# Fitting antibody loops to a glutaredoxin

How do you grip a surface where oily side chains sit right beside positive charges? Nonpolar groups are best buried, while charged ones need water or a polar partner, and a binder has to accommodate both. That is the problem posed by this site on a glutaredoxin from a Spirochaetota bacterium. The structures and outcomes here are computed: likely, but not verified by measurement.

Target sequence: MEQSTFDINEITYYKSKICPKCIPASRFLKKLKEDYPGVKVNEVEILFHMKVVKEAGIHSIPVIEAAGKRFYKAPTREEFLPLIGIKA

Starting antibody Fv: VH: QVQLQESGPGLVKPSETLSLTCTVSGYSISGGVSWGWIRQPPGKGLEWIGSIYSGESTYYNPSLKTRVTISVDTSKNQFSLKLSSVTAADTAVYYCARGQLEEYDGEEVDTGAFGIWGQGTMVTVSS VL: QSALTQPPSASGSPGQSVTISCTGTSSYLFLLNFVSWYQQHPGKAPKLMIYEVSNRPSGVPDRFSGSKSGNTASLTVSGLQAEDEADYYCSSPVSGGNYVFGGGTKLTVL

The two are predicted to dock like this:
């Protein structure tokens, strides 16, 4: 069992292919999905979704969002796993 | 060390196709970066024509989209511009450019700016 | 009309600071930090001075600085020198993978 959880919250990731600062956030999420295959990430390429981005109040990237909390860089696992319902 | 050089005819007749080539040295055209064409009519501002992102679709200025094709020749390390049905309004200096890269966390990533430019080539459309 | 509006001209005396504005015509054009600034001397290719609002490429003097507030980006040239007399363009990627330049500002050093 690669994960043990009662509930997994949705992750939304606002990013772009023209975003150097997104690299650490992308790596964090890639590793997270490898370690917890039940995790799902809704990626939003902002250049193609500007209305959604405006409506979400996004003013910089990267943004990783789970359970209503936003991170503007790769979070630590200790602070992030509980937000998505994974025991740290 | 990276250099871009535009080449092609300096004079094109109205209704014909403008055809330019950008030759890239010191960097692979297949690198993970954007390649763009920008023009500037005499005494006027810069106008983006289109870009190709490595391994992805080409993007064109909506005002020119029906007349523009950008293509890549990896064997010659070149990318090209074709602009069909030209008029006097297409008289301009034409620049090719490469995306500005920034190293972040061990990777080079396109920043969405144009960091390296060719010297430009004047194309006159004259009847 | 360009999606980015710049004043057609600006001027300053040697040693002073000059700020050139770049305003998006759409309320969400500058939601994100993609603004770039280019300097162009007559007969020369543009040179990238600022990218990502405030970053300078290697070789650009620190007297060139950039900022953004709301829907307006600014280029500030401090310690103005004669060679700073040039045209300045802002630019940004926009929705759909497209790209736009502002109309340009002619900076005169008095």
């Amino acid at each position: 069992m690669e994960q043990s959880t009662f509930d997994i919250n949705e992750i939304t990731y606002y990013k772009s292919k023209i975003c150097p600062k997104c690299i650490p956030a992308s790596r964090f999420l890639k590793k997270l999905k490898e370690d917890y295959p039940g995790v799902k990430v809704n990626e939003v390429e902002i250049l193609f979704h500007m209305k959604v981005v405006k409506e979400a109040g996004i003013h910089s990237i990267p943004v990783i969002e789970a359970a209503g909390k936003r991170f503007y860089k790769a979070p630590t696992r200790e602070e992030f796993l509980p937000l998505i319902g994974i025991k740290a | 060390q990276v250099q871009l050089q535009e080449s092609g005819p300096g004079l094109v007749k109205p209704s014909e196709t403008l055809s330019l080539t950008c030759t890239v040295s010191g960097y692979s055209i297949s690198g993970g970066v954007s390649w763009g064409w920008i023009r500037q009519p005499p005494g006027k501002g810069l106008e983006w024509i289109g870009s190709i992102y490595s391994g992805e679709s080409t993007y064109y200025n909506p005002s020119l989209k029906t007349r523009v094709t950008i293509s890549v020749d990896t064997s010659k390390n070149q990318f090209s511009l074709k602009l069909s049905s030209v008029t006097a309004a297409d008289t301009a200096v034409y620049y090719c450019a490469r995306g500005q890269l920034e190293e972040y966390d061990g990777e080079e990533v396109d920043t969405g700016a144009f960091g390296i430019w060719g010297q430009g080539t004047m194309v006159t459309v004259s009847s | 009309q360009s999606a980015l509006t710049q004043p057609p001209s600006a001027s300053g005396s040697p040693g002073q600071s000059v700020t050139i504005s770049c305003t998006g015509t759409s309320s969400y054009l500058f939601l994100l930090n993609f603004v770039s600034w280019y300097q162009q001397h007559p007969g020369k290719a543009p040179k990238l001075m600022i990218y990502e609002v405030s970053n300078r490429p290697s070789g650009v003097p620190d007297r060139f600085s950039g900022s953004k507030s709301g829907n307006t980006a600014s280029l500030t040239v401090s310690g103005l020198q004669a060679e700073d007399e040039a045209d300045y363009y802002c630019s940004s990627p926009v929705s759909g993978g497209n790209y736009v330049f502002g109309g340009g500002t002619k900076l005169t050093v008095l």

Numbering runs sequentially along each chain. Antibody residues are labelled heavy or light, and all others belong to the target. Each design is built on, and compared with, the best so far: the working design.

## Heavy D105→F

Heavy D105, in CDR-H3, forms a salt bridge and a backbone hydrogen bond with R27. With phenylalanine there, the variant is predicted to perform on par with the working design, and it is not kept.

The ring lies against I23 and P24, and the backbone bond survives. New nonpolar contact may roughly offset the lost charge pair.

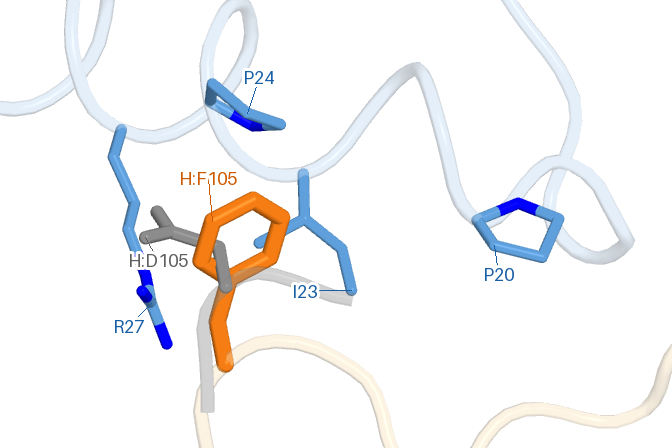
Heavy D105→F near target P20, I23, P24 and R27, with the old side chain gray, the new one orange and target residues blue. Throughout, dashed lines are the polar contacts of just the one model drawn; the text follows the consensus of the predictions, so the two can differ.

## Heavy V109→F and light L31→F

Heavy V109 rests on P20 and I23, while light L31, in CDR-L1, touches M50. The predicted binding outcome of making both phenylalanine is a loss.

No reliable pose emerges. Crowding is plausible, but neither mutation can be singled out.

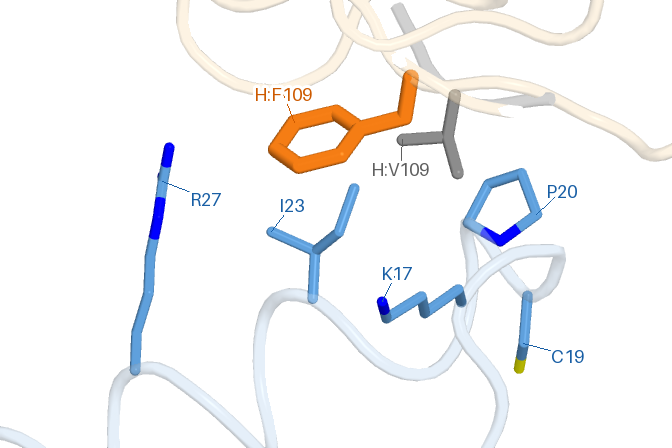
Heavy V109→F with target K17, C19, P20, I23 and R27.

## Heavy T111→D and light G96→L

Heavy T111 only grazes I18 and P20. Light G96, in CDR-L3, makes a backbone-to-backbone hydrogen bond with L47. Together, the mutations are expected to lower affinity.

Again the complex cannot be placed with confidence. A charge beside nonpolar residues could be costly, as could a side chain where two backbones meet.

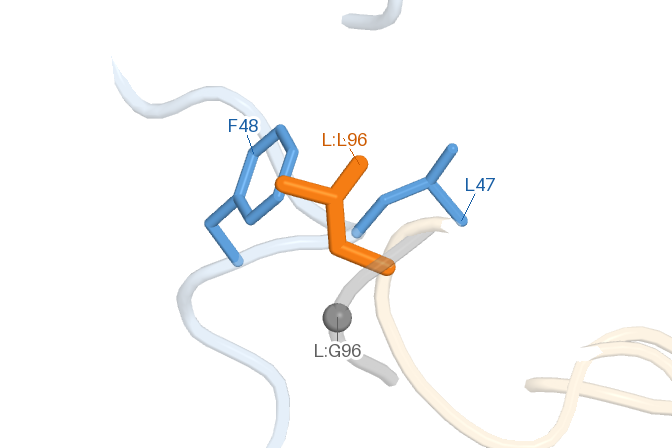
Light G96→L near target L47 and F48, with the variant overlaid on the earlier pose.

## Heavy Y104→T

Heavy Y104 spreads its ring over P20, K21 and P24. Swapping it for threonine likely favors complex formation, and this becomes the working design.

Threonine keeps P20 and P24 but gives up K21. Across the interface, light Y28 gains contact with V53 and hydrogen bonds to H59 and the I58 backbone. The smaller residue may let the whole antibody settle differently.

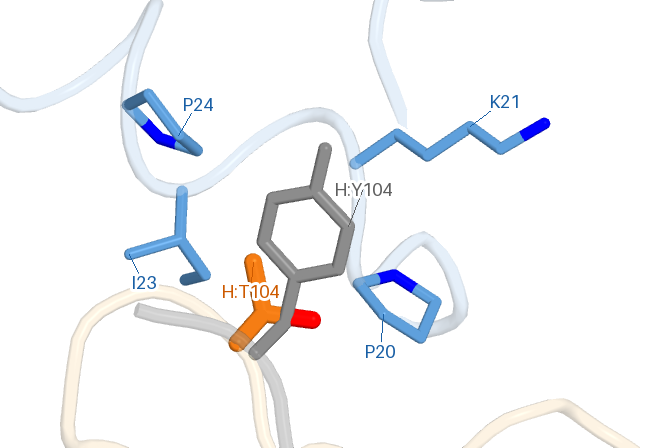
Heavy Y104→T beside target P20, K21, I23 and P24.

## Heavy Y53→L and heavy Y59→W

In CDR-H2, heavy Y53 leans on K17, and heavy Y59 hydrogen bonds to K17 while touching F48. The double variant is predicted to match the working design, which stays unchanged.

Leucine reaches K17 and F48, and tryptophan keeps F48 without the hydrogen bond. Light Y28 loses its hold on M50, V53 and the I58 backbone, so gains and losses may cancel.

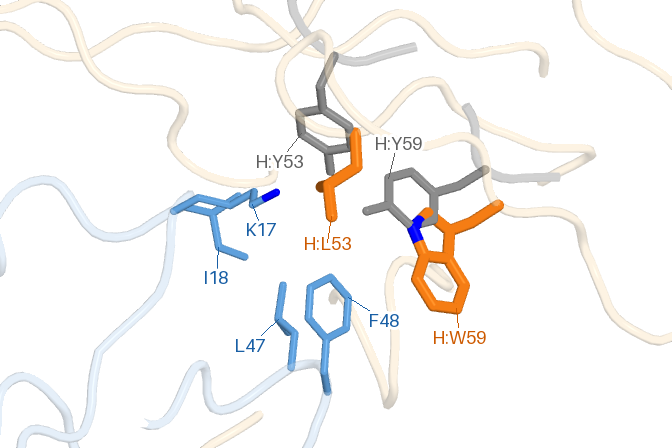
Heavy Y53→L and Y59→W with target K17, I18, L47 and F48.

## Heavy V109→P

Heavy V109 sits against P20 and I23. For proline, the computed binding outcome is a large loss.

Proline touches K21 instead, and light Y28 loses V53 and its hydrogen bonds to I58 and H59. Proline restricts the backbone, so it may reshape CDR-H3 and shift the antibody.

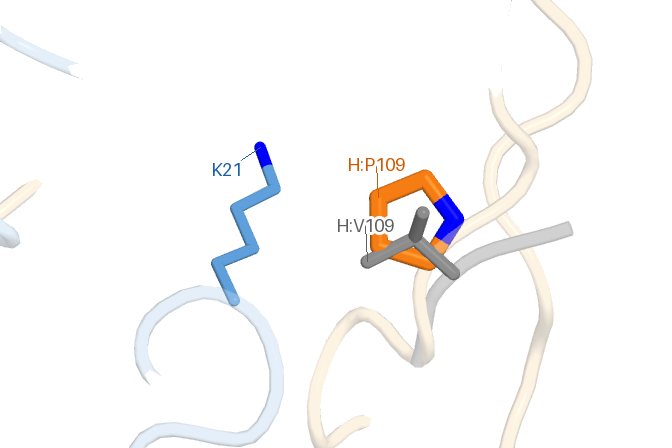
Heavy V109→P near target K21, with the old binder overlaid on the new pose.

## Light L32→F

Light L32, in CDR-L1, contacts the target loop at I58, H59 and S60. Phenylalanine here is expected to raise affinity, and it joins the working design.

The ring keeps those neighbors and also reaches I46, V53 and I61. It appears to fill a hydrophobic hollow that leucine only partly occupies, outweighing light Y28's lost contact with H59.

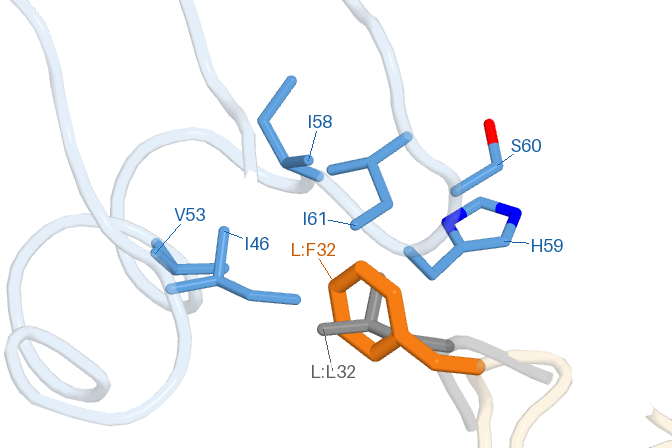
Light L32→F among target I46, V53, I58, H59, S60 and I61.

## Heavy G32→D

Heavy G32, in CDR-H1, has no steady contact with the target. Aspartate likely leaves complex formation unaffected and is not carried forward.

It finds no partner either, probably because it is too far from the target.

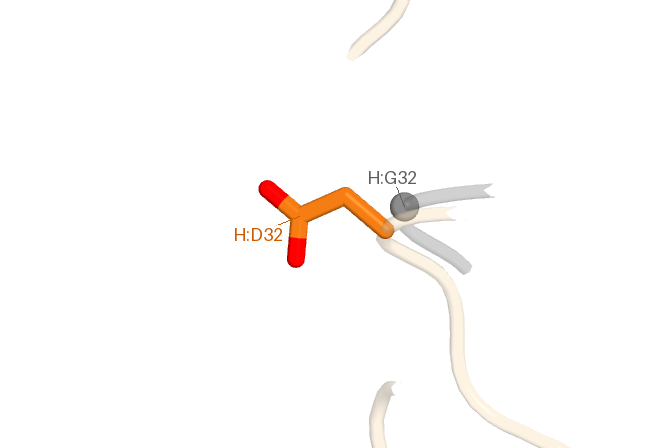
Heavy G32→D, with no target residue close enough to draw.

## Heavy Y53→D and light N98→R

Heavy Y53 lies along K17, while light N98, in CDR-L3, makes no lasting target contact. This variant is predicted to outperform the working design, and both mutations are kept.

Aspartate forms a salt bridge with K17, whereas arginine stays unengaged. The charge pair is the more visible explanation, but neither mutation is tested alone, so the credit cannot be assigned.

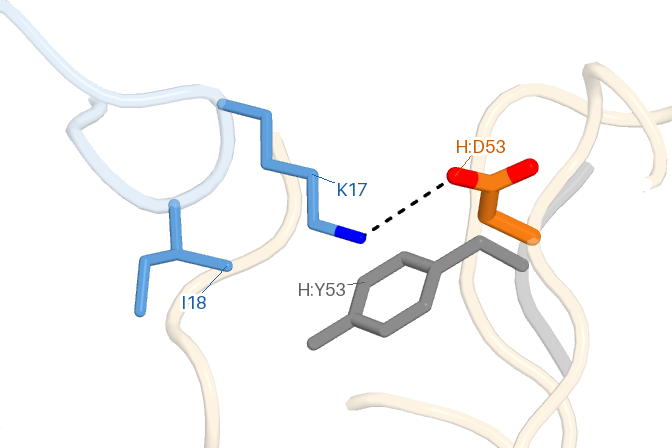
Heavy Y53→D beside target K17 and I18.

## Heavy E102→L and light Y28→M

Heavy E102 touches P20. Light Y28 now lies across M50, V53, K54 and I58, and hydrogen bonds to the I58 backbone. The predicted binding outcome for the pair is a severe loss.

Leucine still touches P20, but methionine makes no stable contact, and light L29 lets go of I46, L47 and M50. Losing tyrosine's ring and hydroxyl may unseat CDR-L1, though the heavy mutation could contribute.

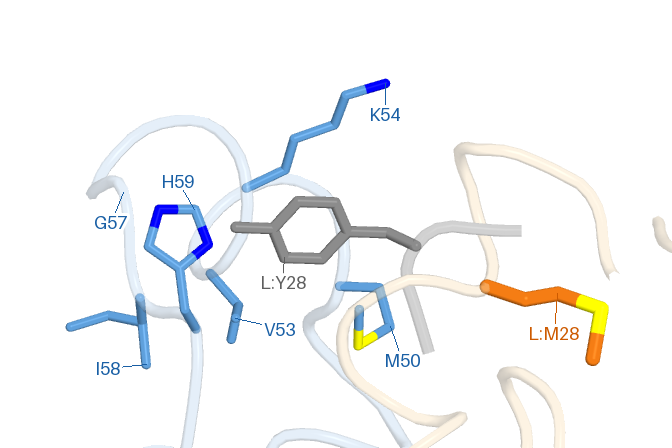
Light Y28→M with target M50, V53, K54, G57, I58 and H59.

## Light F32→K

Light F32 nestles among I46, V53 and the stretch from I58 to I61. Lysine is expected to lower affinity sharply.

It merely brushes H59, while light Y28 loses M50 and V53. Burying a charge is costly, which probably keeps lysine out of a hollow that accepts leucine and prefers phenylalanine.

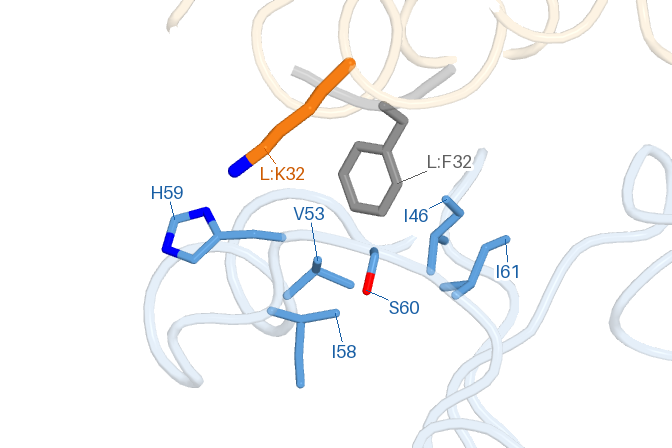
Light F32→K with target I46, V53, I58, H59, S60 and I61.

## Light G97→S

Light G97, in CDR-L3, makes only glancing contact with L47 and F48. Serine likely disfavors complex formation, and strongly.

It gains a hydrogen bond to K17 and contact with F48, yet light Y28 comes away from V53 and I58. A local gain seems to cost a better fit elsewhere.

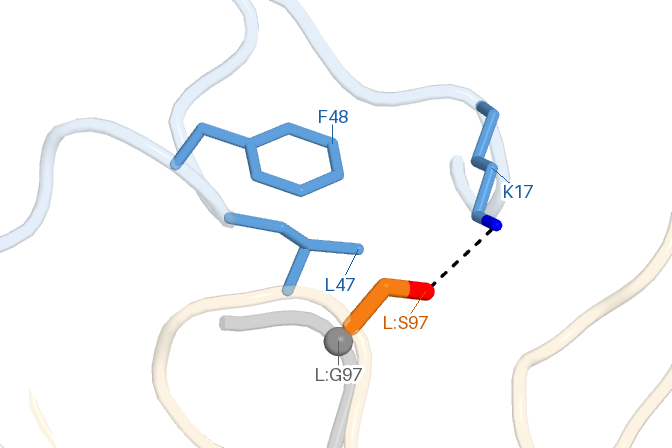
Light G97→S near target K17, L47 and F48.

## Light L31→M

Light L31 now rests against H59. The methionine variant is predicted to perform worse than the working design.

Methionine touches H59 too, so the contacts do not explain the drop.

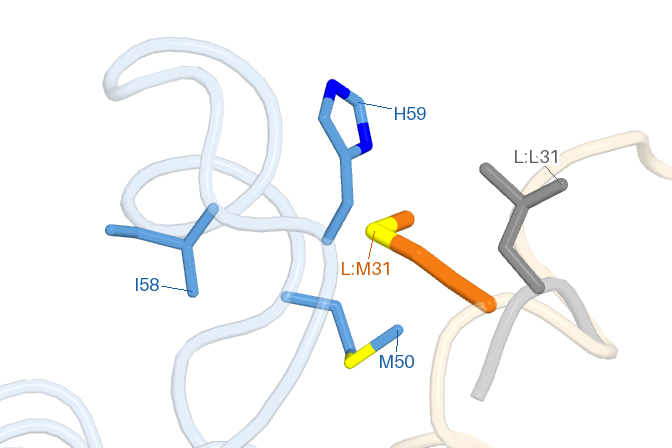
Light L31→M with target M50, I58 and H59.

## Light L31→N and light P93→E

Light L31 meets H59, and light P93, in CDR-L3, meets I18. The computed binding outcome of replacing both is a large loss.

No dependable pose is found. Both mutations put polar groups where nonpolar ones packed, and removing proline may also loosen its loop. Their effects cannot be separated.

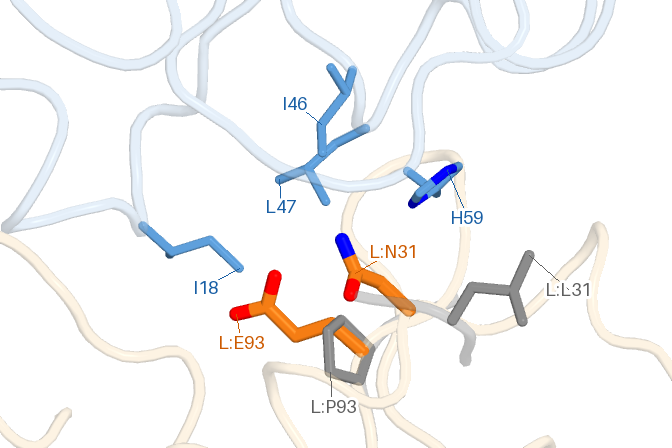
Light L31→N and P93→E near target I18, I46, L47 and H59, with the variant overlaid on the earlier pose.

## Light G97→L

Light G97 sits at the edge of L47 and F48. Leucine here is expected to lower affinity.

It reaches K17, but heavy Y59 loses F48, and light Y28 loses V53 and its bond to I58. Small, polar serine does even worse, so bulk alone is an unlikely cause. The loop may need glycine's backbone freedom.

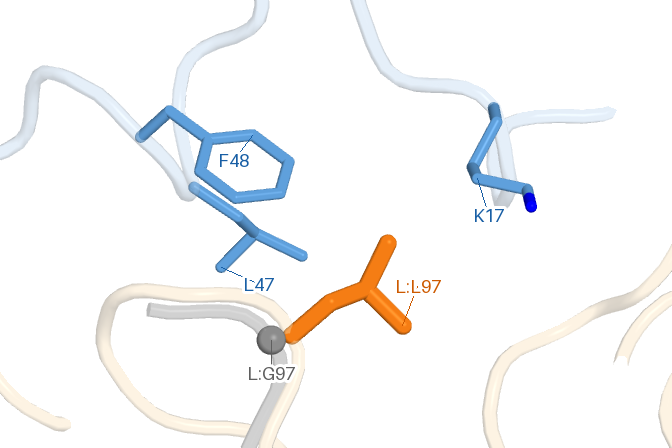
Light G97→L near target K17, L47 and F48.

## What this target wants

The best design carries heavy Y53→D, heavy Y104→T, light L32→F and light N98→R. It is predicted to bind far better than the start, with a confidently modelled interface.

Final sequence: VH: QVQLQESGPGLVKPSETLSLTCTVSGYSISGGVSWGWIRQPPGKGLEWIGSIDSGESTYYNPSLKTRVTISVDTSKNQFSLKLSSVTAADTAVYYCARGQLEETDGEEVDTGAFGIWGQGTMVTVSS VL: QSALTQPPSASGSPGQSVTISCTGTSSYLFLFNFVSWYQQHPGKAPKLMIYEVSNRPSGVPDRFSGSKSGNTASLTVSGLQAEDEADYYCSSPVSGGRYVFGGGTKLTVL

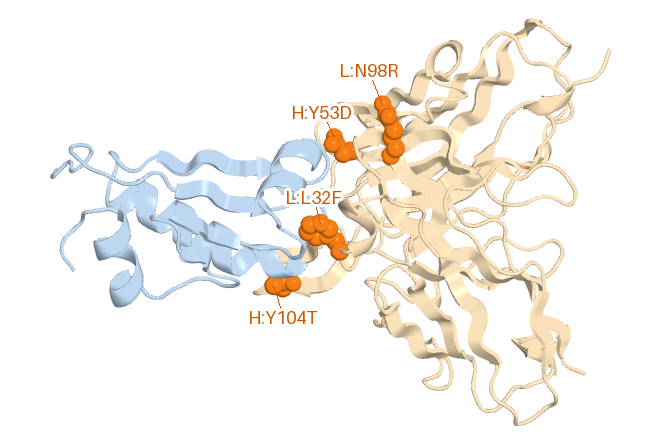
The final complex, with the target pale blue, the binder pale orange and the side chains that differ from the start as orange spheres.

The predictions favor aromatic residues in CDR-L1: phenylalanine at light 32 for the hollow by I46, V53 and I61, and tyrosine at light 28 to cover M50 and V53 and bond to the I58 backbone. Leucines at light 29 and 31 and phenylalanine at light 34 extend that packing.

Around P20 and I23, the predictions favor compact side chains, with threonine at heavy 104 and valine at heavy 109. Acidic residues meet the positive charges, heavy D53 at K17 and heavy D105 and E107 at R27, although heavy 105 also tolerates phenylalanine.

In CDR-L3, the modelled preference is to keep light P93 against I18, light G96 bonded to the L47 backbone, and glycine at light 97. The changes to avoid are a charge like lysine at light 32, proline at heavy 109, methionine at light 31, and new contacts that come at the expense of CDR-L1's fit.